# Designing a minibinder against an archaeal cobalt chelatase

The target is a cobalt chelatase from Archaea, or possibly one domain of it: MDPSVVVCSGCCCGRVDRGHPEVPIDHLNEAWEMYQLGEKVDLTISGCLGPCSMHNVSKLITNNKEIWIGELDRQEHYDAIVSWAIEISQSVYDVKIPEILKSQIFTPDSKYLA

The starting binder is: SEIEREIRRALREILRRAPDASPKEVAREVAREVSRRFGVRVRGSAWVDPREGYVSYTFFVRDRSGRPYMFQFYKRDIEALLQ

Folding the sequences together gives this model.
Amino acid sequence: MDPSVVVCSGCCCGRVDRGHPEVPIDHLNEAWEMYQLGEKVDLTISGCLGPCSMHNVSKLITNNKEIWIGELDRQEHYDAIVSWAIEISQSVYDVKIPEILKSQIFTPDSKYLA
Amino acid sequence: SEIEREIRRALREILRRAPDASPKEVAREVAREVSRRFGVRVRGSAWVDPREGYVSYTFFVRDRSGRPYMFQFYKRDIEALLQ
Repeated sequence: MDPSVVVCSGCCCGRVDRGHPEVPIDHLNEAWEMYQLGEKVDLTISGCLGPCSMHNVSKLITNNKEIWIGELDRQEHYDAIVSWAIEISQSVYDVKIPEILKSQIFTPDSKYLA
Repeated sequence: SEIEREIRRALREILRRAPDASPKEVAREVAREVSRRFGVRVRGSAWVDPREGYVSYTFFVRDRSGRPYMFQFYKRDIEALLQ
């Protein structure tokens, strides 16, 4: 599976009316254009991804592995996603999940995994 | 780095003269100024936390050799330098 980032933008994501930050779609698109990340890492701005109790969620996908991250309530979380994508695009060996995102990892209900 | 220091300086200057300016406008203006001065690509964005109200800025930079850099600043940290 090609490396990719899937960012939720629907349903329970970006609910400013509930105190959650808007999803920074333009910011992510600018990073992908600026650093030409799309040559190596797909970016998908998706509708609902399902786990609404985690609010702003995204998926990081590599080598047939999906890593779900949720409660993305700070700009540093999305900037860390960009940093991860930059390292993947540069073919950095053994790219690690940025430390700030490790506490955001969650296991979704199995019905969302396939 | 020289670019990071200039971004910080430009942020400080704009916030001194226009402390209530739109965060996104501040970021875009700083990016334009630094991009022009250094001849490099700079994109700026801003974030306002809906719960705590803090403001942060992120600058995407590609230096002359094409190397990517990303710089983040909190408005409160810049404002502390004005006092």

Every structure here is a prediction, and every binding outcome is inferred from those structures rather than measured.

1. The first step changes binder Tyr74 to Phe, and predicted binding is much weaker than for the starting design. From its loop, the tyrosine rests against target Glu76 and hydrogen-bonds to it. Phenylalanine keeps the ring but lacks the hydroxyl, and the variant cannot be placed reliably on the target, which suggests that the hydroxyl matters. The starting design remains the template, the best design so far, on which the next step is built.

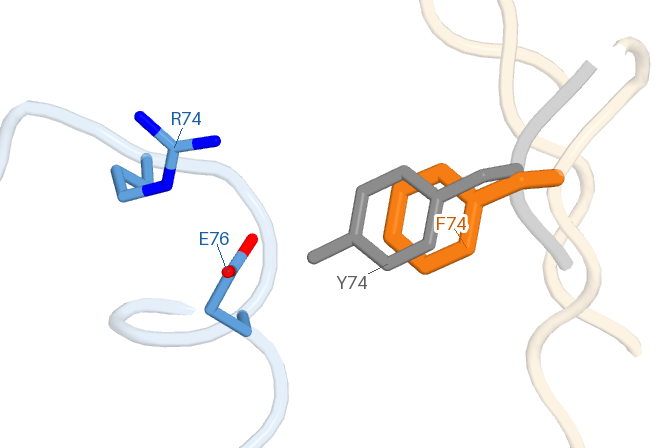
Binder Tyr74 to Phe, with the old side chain in gray, the new one in orange, and target Arg74 and Glu76 in blue. Here and below, any dashes link polar atoms that lie close in one sampled model; the text follows the consensus of the predictions, so the two can differ.

2. Changing binder Phe60 to Val and Arg62 to Tyr, both on the second strand, is predicted to be very harmful. In the template, Phe60 nestles among target His27, Glu30, Ala31, Met34 and Tyr35, while Arg62 hydrogen-bonds to the backbone of that methionine. Valine is probably too short to cover this helical surface, but the variant has no dependable docked structure, and either replacement could be responsible.

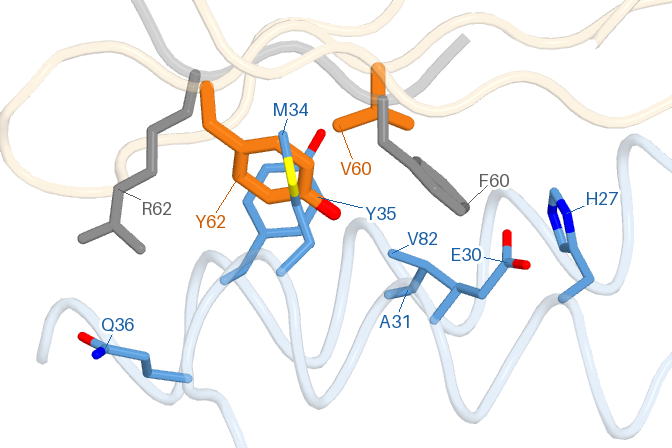
Binder Phe60 to Val and Arg62 to Tyr, laid onto the template's pose, near target His27, Glu30, Ala31, Met34 and Tyr35.

3. With binder Pro50 to Phe and Thr58 to Tyr, predicted binding is greatly reduced. Pro50 lies in a loop against target Gly19, His20 and Pro21. Thr58, on the second strand, fits against target His27 and Asp79 and hydrogen-bonds to the aspartate. Aromatic rings may be too bulky for one or both sites, although the variant's placement is too uncertain to show this.

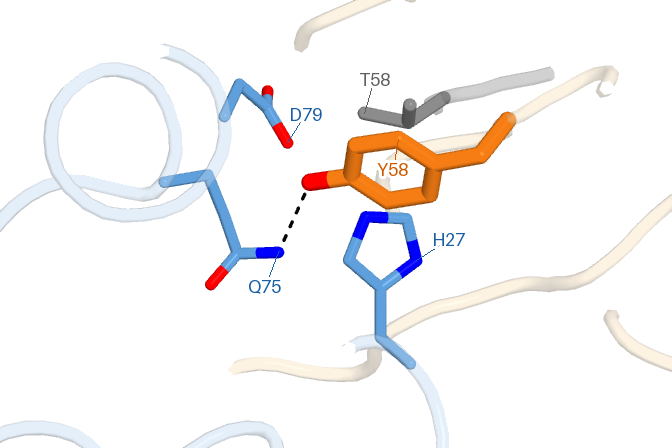
Binder Thr58 to Tyr, with target His27, Gln75 and Asp79.

4. The replacements Ala46 to Pro and Val48 to Phe, on the binder's first strand, are predicted to improve binding greatly. Neither old residue has a steady contact with the target, nor does Pro46, and Phe48 only grazes target Val16 and Pro21. Elsewhere, binder Ser45 settles against target His27, while binder Tyr74 eases away from target Glu76 but keeps its hydrogen bond. These small shifts hardly explain the gain, so the pair may act by shaping or stiffening the strand. Both replacements enter the template.

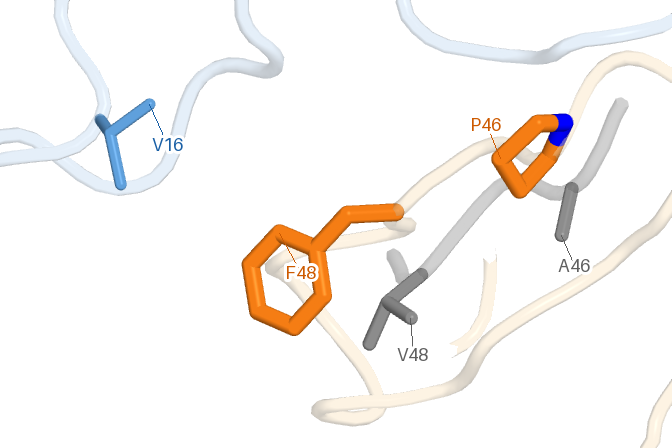
Binder Ala46 to Pro and Val48 to Phe, with target Val16.

5. Binder Tyr57 to Arg and Val61 to Ile, on the second strand, make predicted binding much weaker. Tyr57 only brushes target Gln75, and arginine makes no lasting contact. Binder position 61 hydrogen-bonds to target Tyr35 through its backbone, so isoleucine keeps that bond. Binder Thr58 loses its close fit to target Asp79, but other contacts appear, including binder Arg43 against target Glu30. The interface offers no clear explanation, and the cost may lie within the binder's fold.

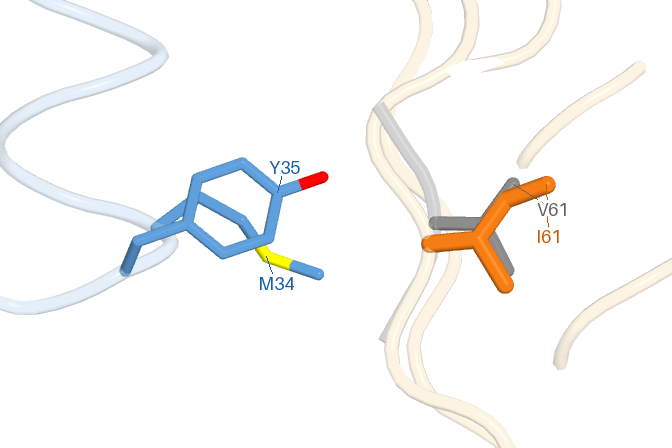
Binder Val61 to Ile, beside target Met34 and Tyr35.

6. This step combines binder Trp47 to Met with Tyr74 to Phe, and it is predicted to impair binding severely. On the first strand, tryptophan spreads across target Pro21, Pro24, Arg74, Gln75 and Tyr78, whereas methionine meets target Pro24, His27 and Gln75. Binder Phe74 leans on target Glu76 without the tyrosine's hydrogen bond. Step 1 makes the missing hydroxyl a plausible cause, but this pair cannot reveal what methionine does alone.

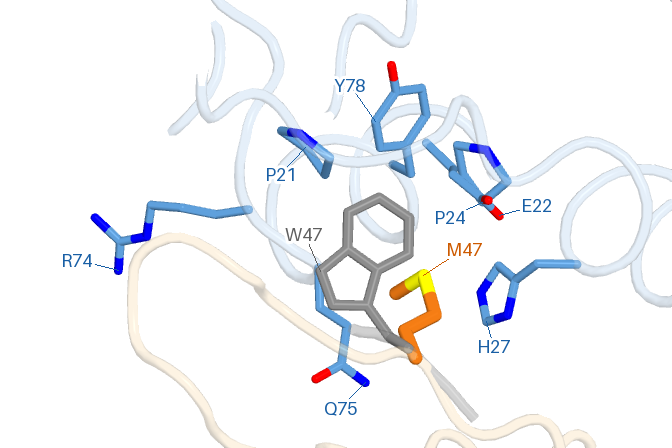
Binder Trp47 to Met, among target Pro21, Pro24, His27, Arg74, Gln75 and Tyr78.

7. Changing Tyr57 to Gln and Thr58 to His on the binder's second strand is predicted to be very harmful. Tyr57 has little direct contact to lose, but in this template Thr58 lies against target His27 and Asp79 and hydrogen-bonds to target Gln75 and Asp79. Histidine is also polar, yet its ring probably cannot reproduce the geometry of a small hydroxyl-bearing side chain. No trustworthy complex emerges, and the loss of the tyrosine may contribute too.

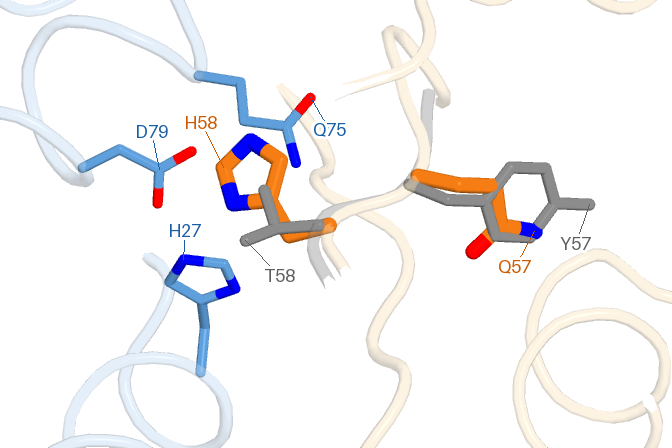
Binder Tyr57 to Gln and Thr58 to His, laid onto the template's pose, with target His27, Gln75 and Asp79.

8. After binder Gln72 to Pro and Arg76 to Ala, predicted binding is stronger. In the template, Gln72 on the third strand only skims target Gln75, Glu76 and Asp79, and proline retains a faint contact with the aspartate. Binder position 76, in the third helix, has no steady contact before or after. The larger changes are indirect: binder Trp47 gains a hydrogen bond to target Gln75 as binder Ser56 and Thr58 lose theirs, binder Arg62 closes onto target Met34 and Tyr35, and binder Met70 leaves target Ser83. The pair may reseat the sheet, and both replacements are carried into the template.

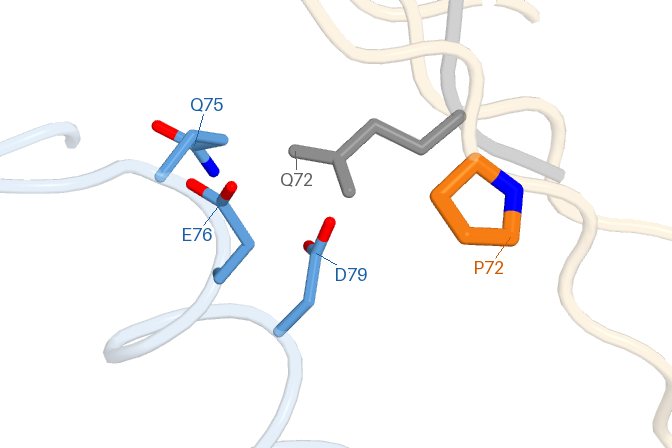
Binder Gln72 to Pro, near target Gln75, Glu76 and Asp79.

9. The replacement Glu52 to Arg, in a binder loop, leaves predicted binding essentially unchanged. Glutamate has no regular partner on the target, and arginine just reaches target Asp73 and Arg74. Such glancing contact with a patch of mixed charge may explain why reversing the charge matters so little. The template keeps Glu52.

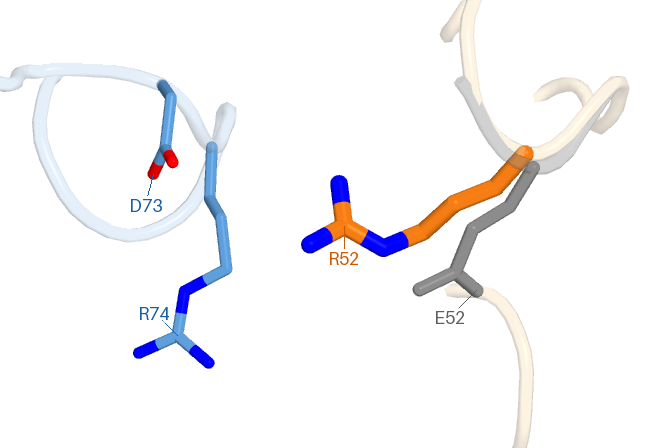
Binder Glu52 to Arg, with target Asp73 and Arg74.

10. Binder Gly39 to Asp is predicted to be harmless, though it brings no clear gain. Neither residue engages the target from this loop. Binder Arg62 loses its snug contact with target Met34 and Tyr35, apparently at little cost. The replacement is not carried forward.

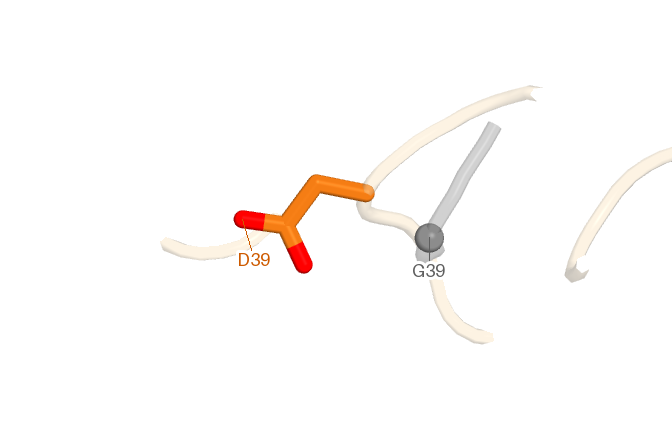
Binder Gly39 to Asp, with no target residue close enough to be drawn.

11. With Ser45 to Tyr on the binder's first strand, predicted binding is much weaker. Serine sits against target His27 and hydrogen-bonds to it. Tyrosine touches target Asp26 as well as His27 but loses the bond, and binder Arg62 slips off target Tyr35. Both side chains have a hydroxyl, but tyrosine holds it much farther from the backbone, probably too far for this histidine.

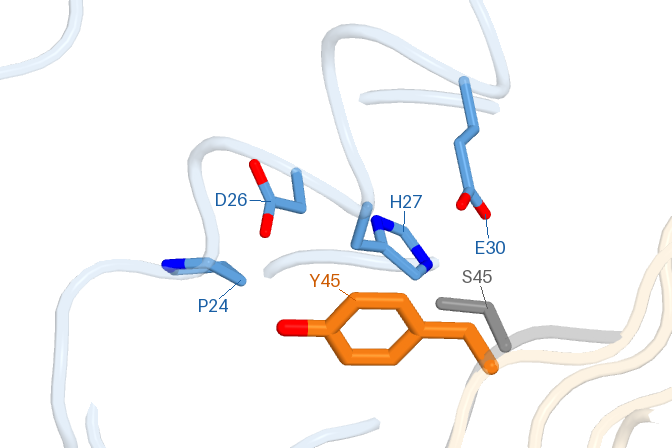
Binder Ser45 to Tyr, beside target Pro24, Asp26, His27 and Glu30.

12. Together, binder Arg41 to Gln and Arg62 to Gly are predicted to impair binding. On the first strand, glutamine preserves the contact that Arg41 makes with target Met34. Glycine gives up Arg62's hydrogen bond to the backbone of that methionine and most of its contact with target Met34 and Tyr35. This makes position 62 the likelier cause, since arginine offers both a long aliphatic stem and a hydrogen-bond donor at its tip.

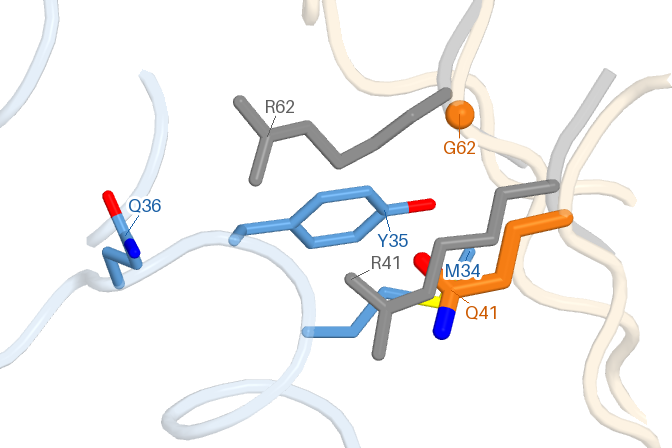
Binder Arg41 to Gln and Arg62 to Gly, with target Met34, Tyr35 and Gln36.

13. Changing binder Ser45 to His and Trp47 to Val sharply reduces predicted binding. These first-strand residues normally hydrogen-bond to target His27 and Gln75 respectively, and the tryptophan also covers target Pro21 and Arg74. The variant finds no convincing position on the target. Histidine may crowd the serine's site, and valine may be too short to span the tryptophan's, but their effects cannot be separated.

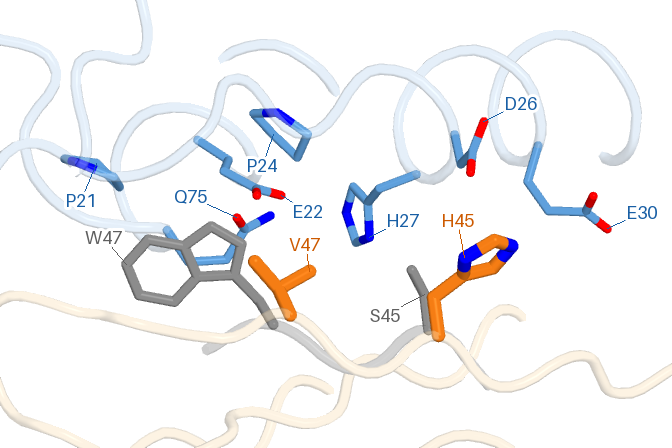
Binder Ser45 to His and Trp47 to Val, among target Pro21, Pro24, His27 and Gln75.

14. When binder Arg41 to Phe is paired with Arg62 to Glu, predicted binding is weaker. Phenylalanine makes only slight contact with target Met34, and glutamate merely brushes target Met34 and Tyr35. A charged glutamate cannot donate a hydrogen bond to a backbone carbonyl as arginine can. As in step 12, the bond to the target's Met34 backbone disappears, which is consistent with its being useful.

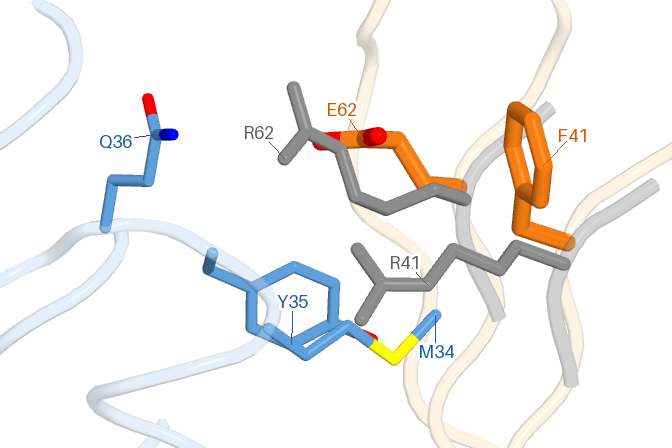
Binder Arg41 to Phe and Arg62 to Glu, near target Met34, Tyr35 and Gln36.

15. Binder Val42 to Ile and Val61 to Tyr, on the first and second strands, are predicted to be very harmful. Position 42 still grazes target Met34, and position 61 keeps its backbone hydrogen bond to target Tyr35, so the contacts do not explain the result. This step and step 5 both enlarge Val61, which might disturb the binder's own packing, but neither tests that alone.

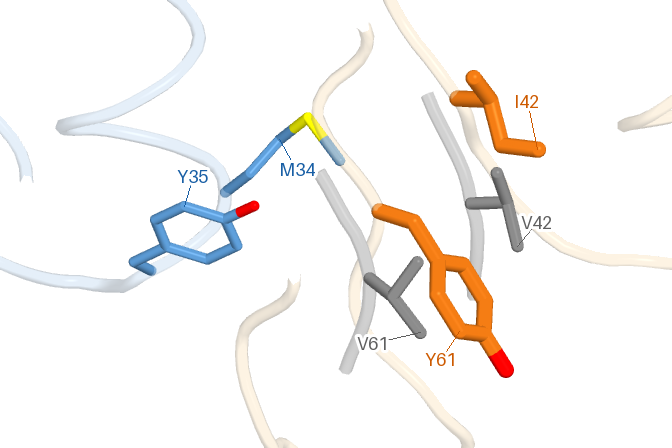
Binder Val42 to Ile and Val61 to Tyr, with target Met34 and Tyr35.

16. This step changes Pro68 to Leu and Pro72 to Lys on the binder's third strand, and predicted binding is greatly reduced. Pro68 fits against the hydrophobic side chains of target Tyr35 and Ile86, while Pro72 scarcely reaches target Asp79. The variant's docking is too uncertain to interpret. Because proline restricts the backbone, the replacements may alter the strand's shape as well as its fit.

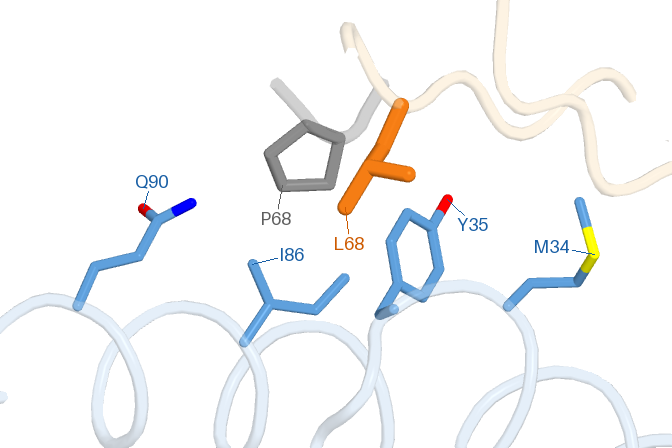
Binder Pro68 to Leu, beside target Met34, Tyr35, Ile86 and Gln90.

17. The binder replacements Phe60 to Met and Met70 to Glu are predicted to impair binding strongly. Methionine at position 60 covers much the same stretch of target helix as the ring does. On the third strand, Met70 lies against target Asp79 and Val82. Glutamate keeps the valine contact, reaches target Tyr35 and hydrogen-bonds to target Ser83, but it brings a negative charge close to the aspartate. Repulsion plausibly outweighs the new contacts, though losing the aromatic ring, or the bond from binder Trp47 to target Gln75, may also matter.

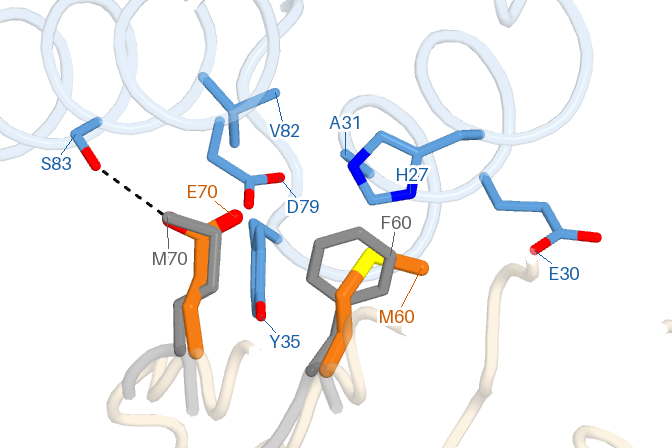
Binder Phe60 to Met and Met70 to Glu, with target His27, Tyr35, Asp79, Val82 and Ser83.

18. With binder Glu52 to Pro and Pro68 to Lys, predicted binding is far weaker. Loop position 52 stays out of steady contact. Lysine remains against target Tyr35 and adds a hydrogen bond to its backbone, but loses the proline's contact with target Ile86. Binder Arg62 also loosens from target Met34 and Tyr35. The new bond may be a poor exchange for a compact hydrophobic fit, although proline at 52 could also distort its loop.

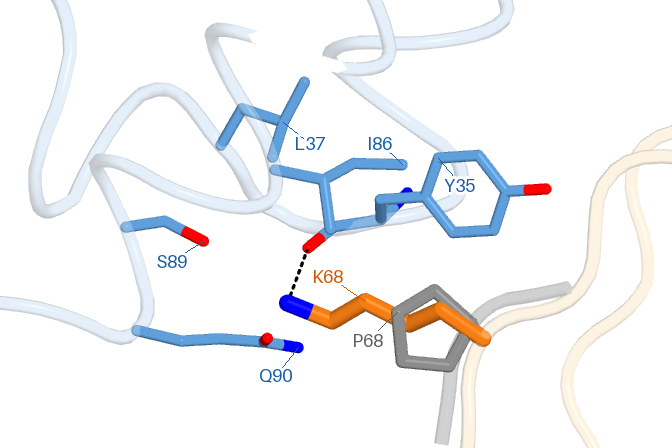
Binder Pro68 to Lys, near target Tyr35, Leu37, Ile86, Ser89 and Gln90.

19. Binder Trp47 to Met, made alone, is predicted to be helpful. Tryptophan touches target Pro21, Arg74 and Gln75 and hydrogen-bonds to the glutamine, whereas methionine lies against target Pro24, His27 and Gln75. That glutamine now hydrogen-bonds to binder Tyr54 and the backbone of binder Phe48, and binder Tyr74 settles against target Asp79. The slimmer, flexible side chain may let its neighbors fit better. This points to Tyr74 to Phe as the likely problem in step 6, though the template has changed since then. Met47 joins the template.

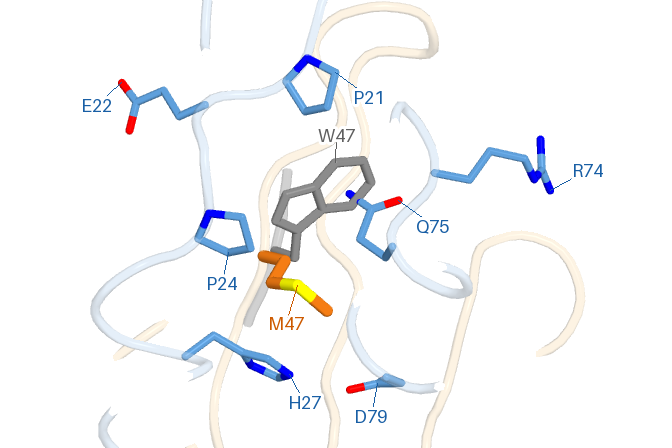
Binder Trp47 to Met, among target Pro21, Pro24, His27, Arg74, Gln75 and Asp79.

The best design overall carries Ala46 to Pro, Trp47 to Met, Val48 to Phe, Gln72 to Pro and Arg76 to Ala. Its interface is modelled with confidence, and its predicted binding is much stronger than that of the starting design.

Its sequence is: SEIEREIRRALREILRRAPDASPKEVAREVAREVSRRFGVRVRGSPMFDPREGYVSYTFFVRDRSGRPYMFPFYKADIEALLQ

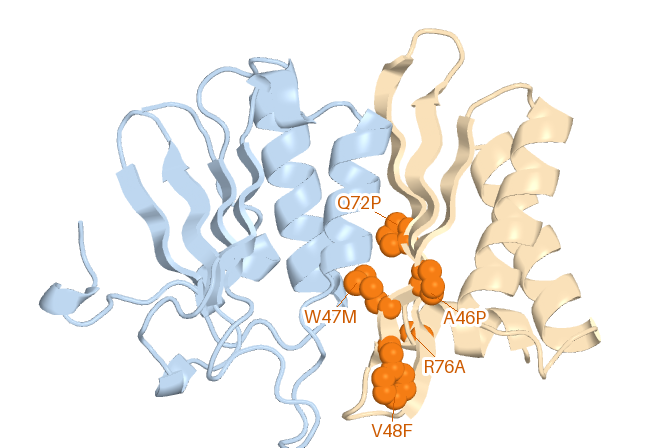
The whole final complex, with the target in pale blue, the binder in pale orange, and side chains that differ from the start as orange spheres.

Against this target, the predictions favor a sheet that lays hydrophobic side chains across the target's helices. Binder Phe60 covers the surface from target His27 to Tyr35, compact Pro68 meets target Tyr35 and Ile86, and uncharged Met70 lies beside target Asp79 and Val82. At binder position 47, flexible methionine is preferred to tryptophan in the final setting.

They also favor polar groups with just enough reach: the small binder residues Ser45 and Thr58 for target His27 and Asp79, the hydroxyl of binder Tyr74 for the acidic patch at target Glu76 and Asp79, and binder Arg62 for the backbone of target Met34. In the final model, the binder backbone at Val61 and Tyr69 holds target Tyr35, and binder Arg43 and Arg51 form salt bridges with target Glu30 and Asp73, though no step replaces these arginines.

In the binder, the predictions argue most directly against a bulky ring at position 45 and against removing the hydroxyl at 74. Paired replacements also warn against rings at 58, negative charge at 70, and giving up Tyr57, Phe60, Val61, Arg62 or Pro68. Pro46 with Phe48, and Pro72 with Ala76, are favored despite little direct contact, which suggests that the shape of the supporting sheet matters along with the side chains that touch the target.